Recognition of ribonuclease VapC by a nanobody

A surface that mixes nonpolar and charged side chains poses a double problem: a partner must cover the hydrocarbon while leaving the charges either paired or in water. This case concerned such a surface, largely helical, on ribonuclease VapC from Thiomonas arsenitoxydans. All structures and binding outcomes described here were computed, not measured.

The target sequence was: MVDSSAWLEYFADGPSAEHFAPIIEKPEALLVPTITLFEVFKRVAVQRDENDAIACVAVMQQGEVVPIDAARALQAAKLSLKHRLPTADSLIYATAQQAGAELWTQNADFEGLPGVRHFSKARI

The starting nanobody was: QVQLQESGGGLVQAGGSLRLSCAASGSILGILMMGWYRQAPGKEREFVAGISILGGTKYADSVKGRFTISRDNDTVYLQMNSLKPEDTAVYYCAASHYVRRTYAEAYPYWGQGTQVTVSS

In silico complex, binder last:
């Protein structure tokens, strides 16, 4: 599983894109929380345009889209309090925890958390 | 299913400029990467420039500062300034549904090529 930071890095061909490429380029084995669709769509639509946002989320939806149900929302609230995570990050982390999936990210909010593979943002 | 058509090649004097265009058509939804390669006679095809869907660019060292890649919808441009005789080659447009580094093998779709000739 990856968060929106990993998706955006990949789509931008940024300095860390090669770290995320191995997991992103096997979408049939990838879990995609619906909150990451929201975050990527909004970010791309503002930064580029809606057509590019549609193209990005079409690629993401080749994975298994995981909706937010009540149980996942309550788990995310507990994780948000325990780890001082923002709302979107806690929903992503809860989804990874419930699926037993490792979360790959360059978002510093996840650094040091159990089940997270964090890549530092490369400087260029 | 993806068709790429290059245009804008031609003959130019050294120090001059050309702008290449590549129009993509067909099943283009989900193309994440487009780029330019070139092949001089008797040489292997080499990477020139690439652009991702979010505007990330890569350039070969030999063209950095002289060439600029850009994208507008489904068309990719290569602005070539300060051209040298060494830039003489057939220029190919390439596209992929995946963001790849500079490896040509990662690009399943190719154009027919456009000739660029730089005279001294």
């Amino acid at each position: 599983m990856v968060d929106s930071s990993a998706w955006l890095e990949y789509f931008a061909d940024g300095p860390s894109a090669e770290h995320f490429a191995p997991i992103i380029e096997k979408p049939e084995a990838l879990l995609v929380p619906t909150i990451t669709l929201f975050e990527v769509f909004k970010r791309v639509a503002v930064q580029r345009d809606e057509n590019d946002a549609i193209a990005c989320v079409a690629v993401m939806q080749q994975g298994e889209v995981v909706p937010i149900d009540a149980a996942r929302a309550l788990q995310a609230a507990k994780l948000s309090l325990k780890h001082r995570l923002p709302t979107a990050d806690s929903l992503i982390y809860a989804t990874a925890q419930q699926a037993g999936a490792e979360l790959w990210t360059q978002n510093a909010d996840f650094e040091g958390l159990p089940g997270v593979r964090h890549f530092s943002k490369a400087r260029i | 299913q993806v068709q790429l058509q290059e245009s804008g090649g031609g003959l130019v004097q050294a120090g001059g400029s050309l702008r290449l265009s590549c129009a993509a058509s067909g099943s283009i939804l989900g193309i994440l990467m487009m780029g330019w390669y070139r092949q001089a006679p008797g040489k292997e095809r080499e990477f020139v420039a690439g652009i991702s869907i979010l505007g990330g660019t890569k350039y070969a060292d030999s063209v950095k500062g002289r060439f600029t890649i850009s994208r507008d919808n489904d068309t990719v441009y290569l602005q070539m300034n300060s051209l040298k005789p060494e830039d003489t080659a057939v220029y190919y447009c390439a596209a992929s549904h995946y963001v790849r580094r500079t490896y040509a093998e990662a690009y399943p779709y190719w154009g027919q090529g456009t000739q660029v000739t730089v005279s001294s």

Residues were numbered sequentially along each chain, not by an antibody scheme. Each round made swaps in the reference, the best binder up to that point.

In round 1, the binder bearing Ser52Glu/Leu54His/Gly55Ser was predicted to hold the target far less well than the reference. In its CDR2 loop, Ser52 had hydrogen-bonded to the backbone of target Phe11 and Ala12, Leu54 had lain against those residues and target Val44, and Gly55 had grazed target Arg48. The variant could not be placed reliably. Larger or more polar groups may have suited this close fit poorly.

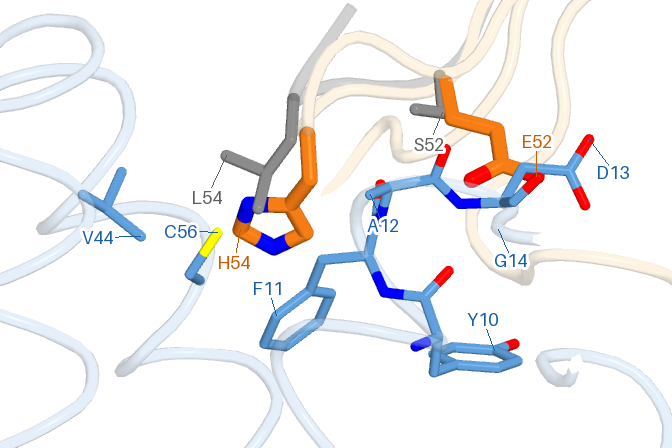
Leu54His and Ser52Glu are laid onto the reference pose near target Phe11, Ala12 and Val44, with old side chains gray, new ones orange and target residues blue. Dashes in these pictures mark polar contacts in a single prediction; only those that persist from model to model count as bonds in the text.

For Leu32Val/Val99Trp/Arg101Lys, in round 2, the computed verdict on binding was a loss. Binder Val32 still met target Phe11 and Val59, Trp99 kept the contacts with target Tyr10 and Asp13, and Lys101 added a salt bridge to target Glu18. The contacts did not explain the decline.

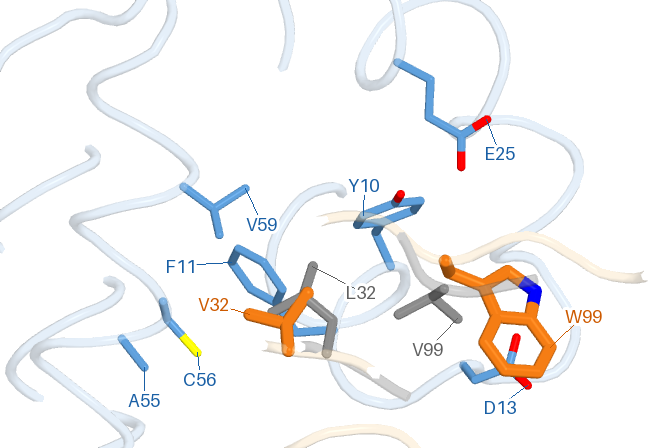
Val99Trp and Leu32Val are shown with target Tyr10, Phe11, Asp13 and Val59.

Round 3, Ile53Ala/Leu54Tyr/Gly56Ala, came down to much weaker expected binding. Binder Ile53 had rested against target Phe11, Asp52 and Cys56, while Gly56 had only brushed target Ala12. No dependable arrangement emerged. Alanine at 53 plausibly left a gap, and tyrosine may have crowded the space that Leu54 had filled.

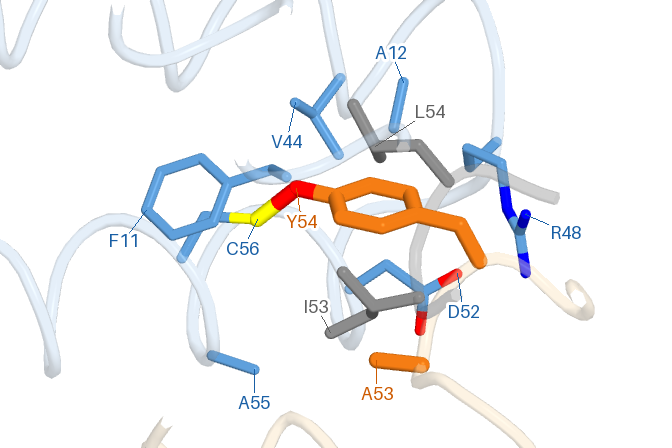
Leu54Tyr and Ile53Ala are shown with target Phe11, Val44 and Cys56.

Round 4 altered the binder by Leu32Gly/Tyr98Phe/Arg101Leu, and its predicted grip loosened greatly, leaving its position uncertain. Glycine removed the CDR1 side chain that had covered target Phe11 and Val59, and phenylalanine removed the hydroxyl from the CDR3 ring beside target Glu25. Either loss could have mattered; binder Arg101 had lacked a lasting partner.

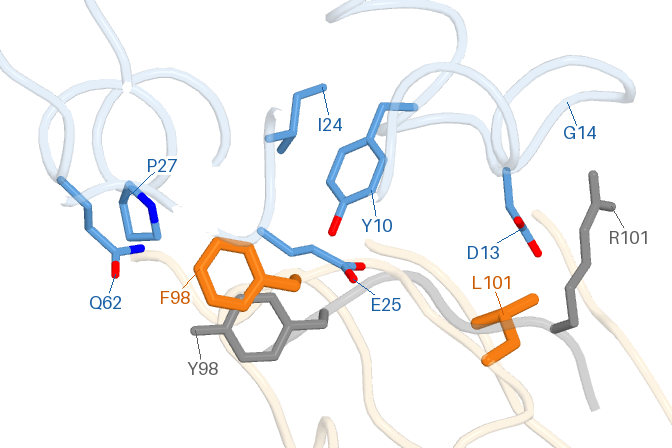
Tyr98Phe and Arg101Leu are shown with target Tyr10, Asp13 and Glu25.

The binder bearing Leu32Phe/Leu54Tyr/Arg101His, in round 5, was modelled as binding far worse than the reference. Both leucines had touched target Phe11, and rigid aromatic rings may have been too bulky around it. Without a trustworthy complex, this remained conjecture.

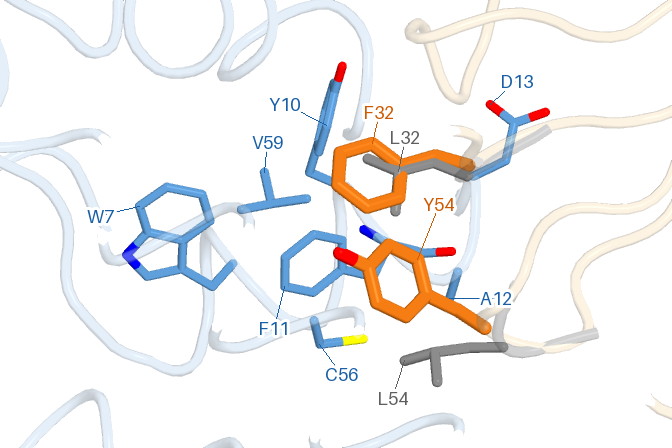
Leu54Tyr and Leu32Phe are laid onto the reference pose near target Phe11, Ala12 and Val59.

In round 6, the binding prediction for Leu29Tyr/Leu54Val/Gly56Tyr was a heavy loss. Binder Leu29 had leaned on target Ala55, but the new contacts could not be established. Valine may have fallen short of the patch that Leu54 reached, or the tyrosines may have lacked room. The starting design remained the reference.

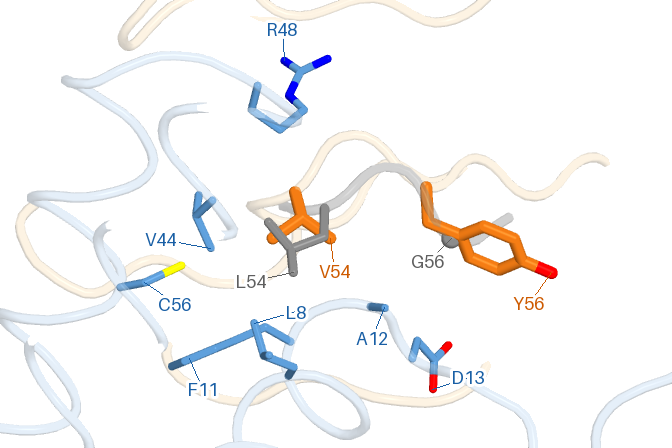
Leu54Val and Gly56Tyr are shown with target Phe11, Ala12 and Val44.

Round 7, Gly30Pro, meant better predicted binding. Glycine in CDR1 had scarcely reached target Ala55 and Val59, whereas the proline ring settled against both. Added nonpolar contact and a stiffer loop probably outweighed what disappeared: binder Leu29's contact with target Ala55, Leu54's backbone hydrogen bond to target Phe11, and Arg71's salt bridge to target Asp52. This variant became the reference.

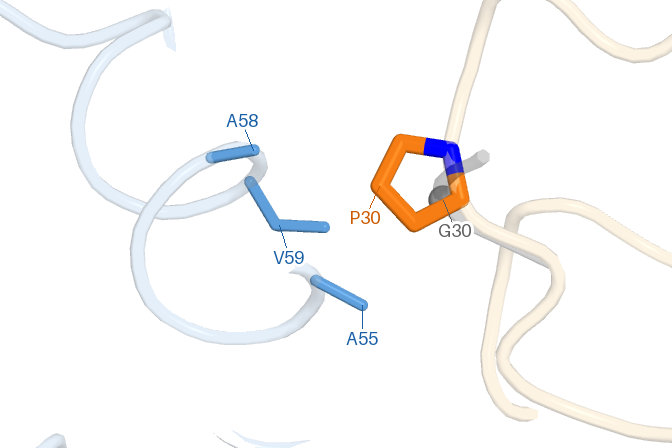
Gly30Pro is shown with target Ala55, Ala58 and Val59.

Round 8 introduced Leu29Arg/Pro30Gln/Ser52Asp, and the modelled grip slackened sharply, with no clear bound geometry. Binder Leu29 had by then only skimmed target Gln62. Likelier causes were the loss of the proline and the replacement of Ser52 by a carboxylate, which cannot donate a hydrogen bond to the target backbone.

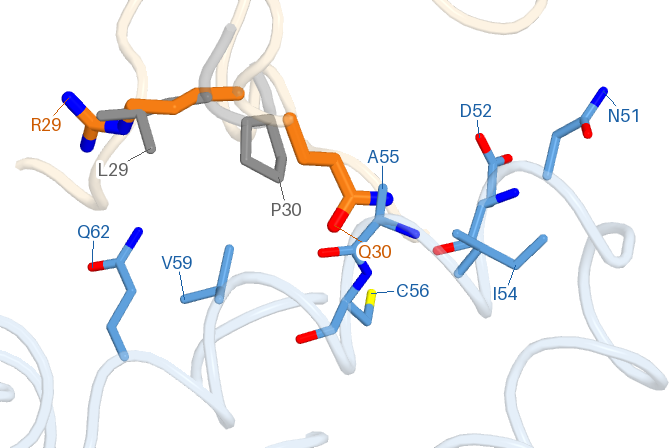
Pro30Gln and Leu29Arg are laid onto the reference pose near target Ala55, Val59 and Gln62.

With Ile53Met/Leu54Phe/Tyr98Thr, the binder of round 9 was predicted to adhere far more weakly than the reference. Its placement was unresolved. The CDR2 side chains that had met target Phe11 stayed nonpolar, hinting that shape mattered, although losing the ring beside target Glu25 could also have contributed.

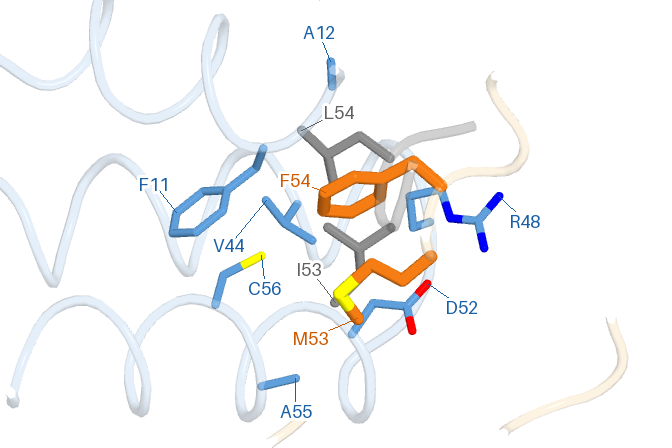
Leu54Phe and Ile53Met are shown with target Phe11, Val44 and Cys56.

The computed verdict on Gly56Asn/Val99Ser/Arg101Leu, in round 10, was a gain in binding. Binder Ser99 kept valine's backbone hydrogen bond to target Tyr10 and added bonds to the backbone of target Tyr10 and Phe11, as a small hydroxyl-bearing side chain can. Binder Asn56 lay against target Ala12, and framework Asn73 gained hydrogen bonds to target Asp49, Asn51 and Asp52. Together these apparently offset the loss of a salt bridge that binder Arg101 had by then formed with target Asp13. All three swaps were carried forward.

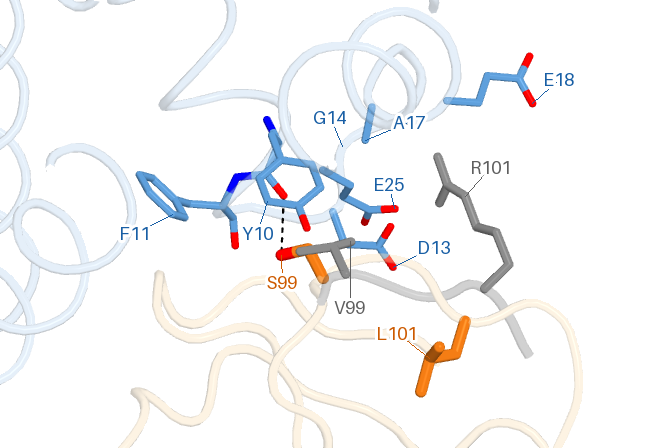
Val99Ser and Arg101Leu are shown with target Tyr10, Phe11 and Asp13.

Round 11, Asn56Asp/Thr102Glu/Pro108Gly, amounted to stronger expected binding. Binder Asp56 still touched target Ala12, and positions 102 and 108 made no persistent contact before or after. Binder Lys58 and Leu101 gained hydrogen bonds to target Asp13, while those from Ser52 to target Ala12 and from Ile53 to target Arg48 lapsed. The benefit may have been indirect, through loop adjustment. This became the new reference.

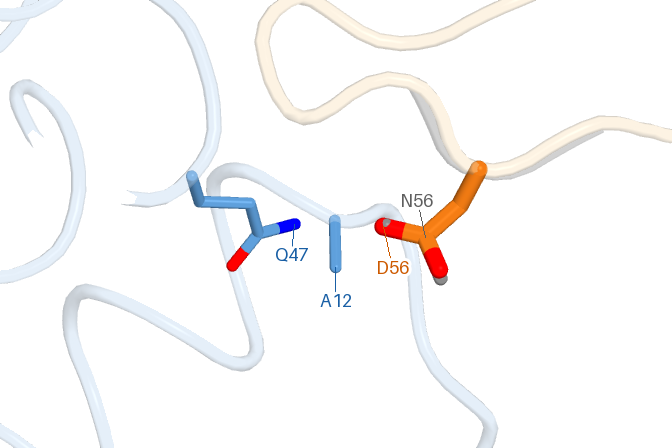
Asn56Asp is shown with target Ala12 and Gln47.

Round 12 changed the binder by Thr57Ala/Tyr98Leu/Tyr103Lys, and its predicted hold loosened. Both tyrosines had rested on target Glu25; Leu98 still did, but Lys103 merely grazed target Glu18. Binder Arg100 traded its salt bridge with target Asp13 for one with Glu25 and left target Ala17 and Glu18, suggesting that the rings had helped position CDR3. Binder position 57 had no steady partner in either form.

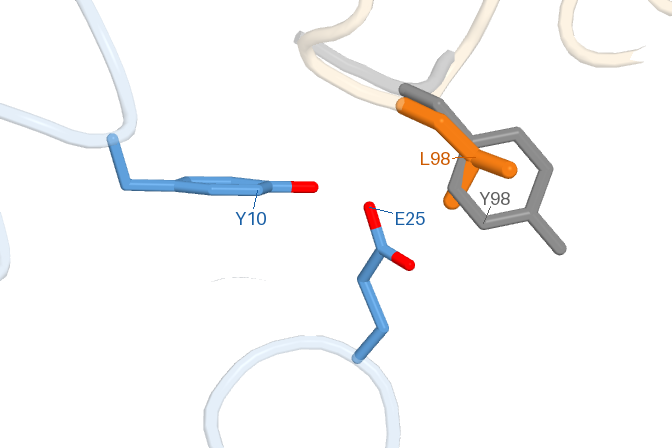
Tyr98Leu is shown with target Tyr10 and Glu25.

In round 13, the binder carrying Pro30Ile/Ile53Phe/Tyr103Glu was computed to bind far worse than the reference, and no credible complex resulted. It had lost the proline against target Ala55 and Val59, enlarged a side chain next to target Phe11, and put an acid where tyrosine had met target Glu25. Loop freedom, crowding and repulsion were all possible causes.

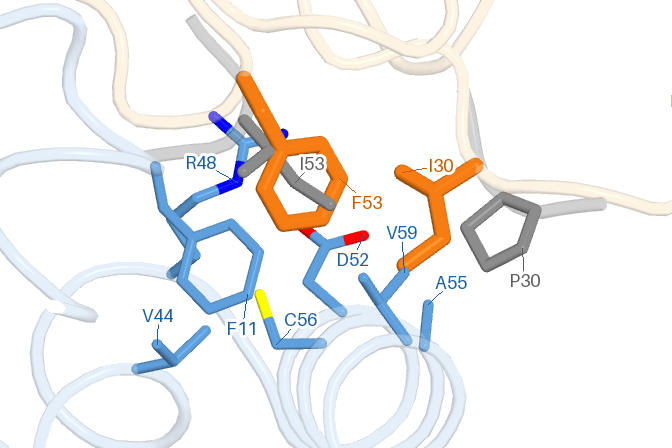
Ile53Phe and Pro30Ile are shown with target Phe11, Ala55, Cys56 and Val59.

For Tyr98Leu alone, in round 14, the binding prediction was a loss. Leucine still touched target Glu25, so no vanished contact accounted for it. Tyrosine's broad ring and polar tip may have suited an acidic neighbour better than a branched hydrocarbon did.

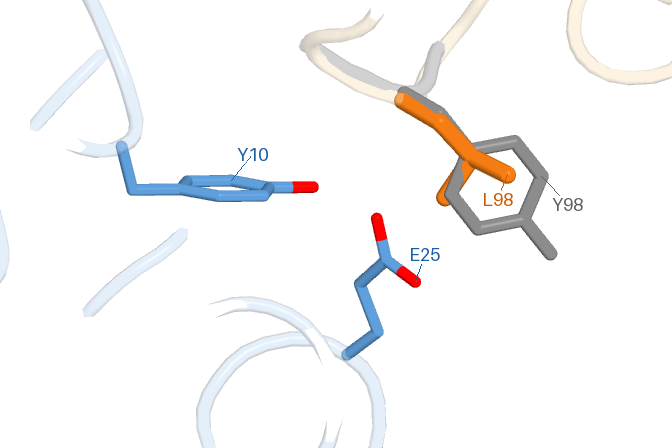
Tyr98Leu is shown beside target Glu25 and Tyr10.

Round 15, Leu29Ala/Pro30Tyr/Leu54Val, came to much poorer predicted binding. Binder Leu29 had been marginal, but Pro30 had covered target Ala55 and Val59, and Leu54 had nestled among target Leu8, Phe11, Ala12 and Val44. The variant found no convincing position, perhaps because both nonpolar patches were disturbed.

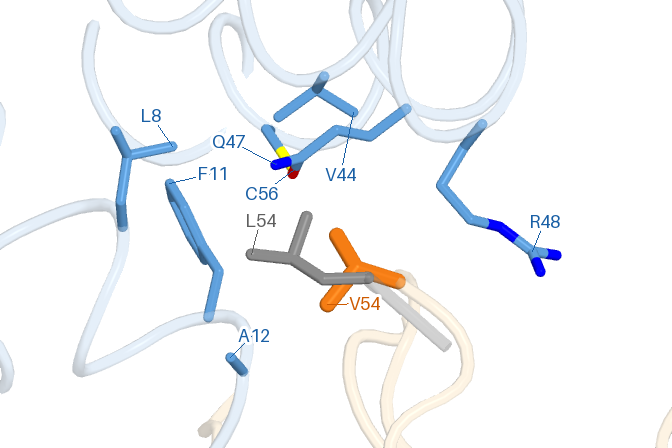
Leu54Val is shown with target Leu8, Phe11, Ala12 and Val44.

The best design was that of round 11, carrying Gly30Pro/Gly56Asp/Val99Ser/Arg101Leu/Thr102Glu/Pro108Gly. It was predicted to bind far better than the start, through a confidently modelled interface.

Its sequence was: QVQLQESGGGLVQAGGSLRLSCAASGSILPILMMGWYRQAPGKEREFVAGISILGDTKYADSVKGRFTISRDNDTVYLQMNSLKPEDTAVYYCAASHYSRLEYAEAYGYWGQGTQVTVSS

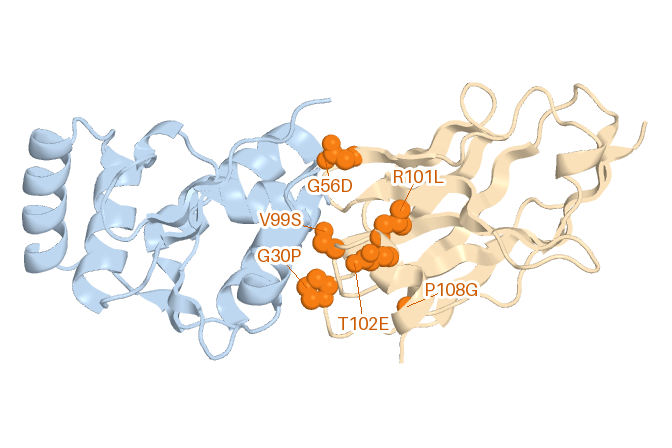
The final complex is shown with the target pale blue, the binder pale orange and side chains that differ from the start as orange spheres.

The predictions favored aliphatic binder side chains around target Phe11, namely Leu32, Ile53 and Leu54, together with Pro30 against target Ala55 and Val59. Around this core they favored small serines at binder positions 52 and 99, Lys58 and Arg100 paired with target Asp13, Asn73 hydrogen-bonded near target Asp52, and Tyr98 and Tyr103 against target Glu25. Only the preferences for Pro30 and Tyr98 were isolated by single swaps; the rest were inferred from grouped swaps or modelled contacts. Within that limit, the predictions argued against resizing the core side chains, placing an acid at binder position 52, or giving up the CDR3 tyrosines beside target Glu25.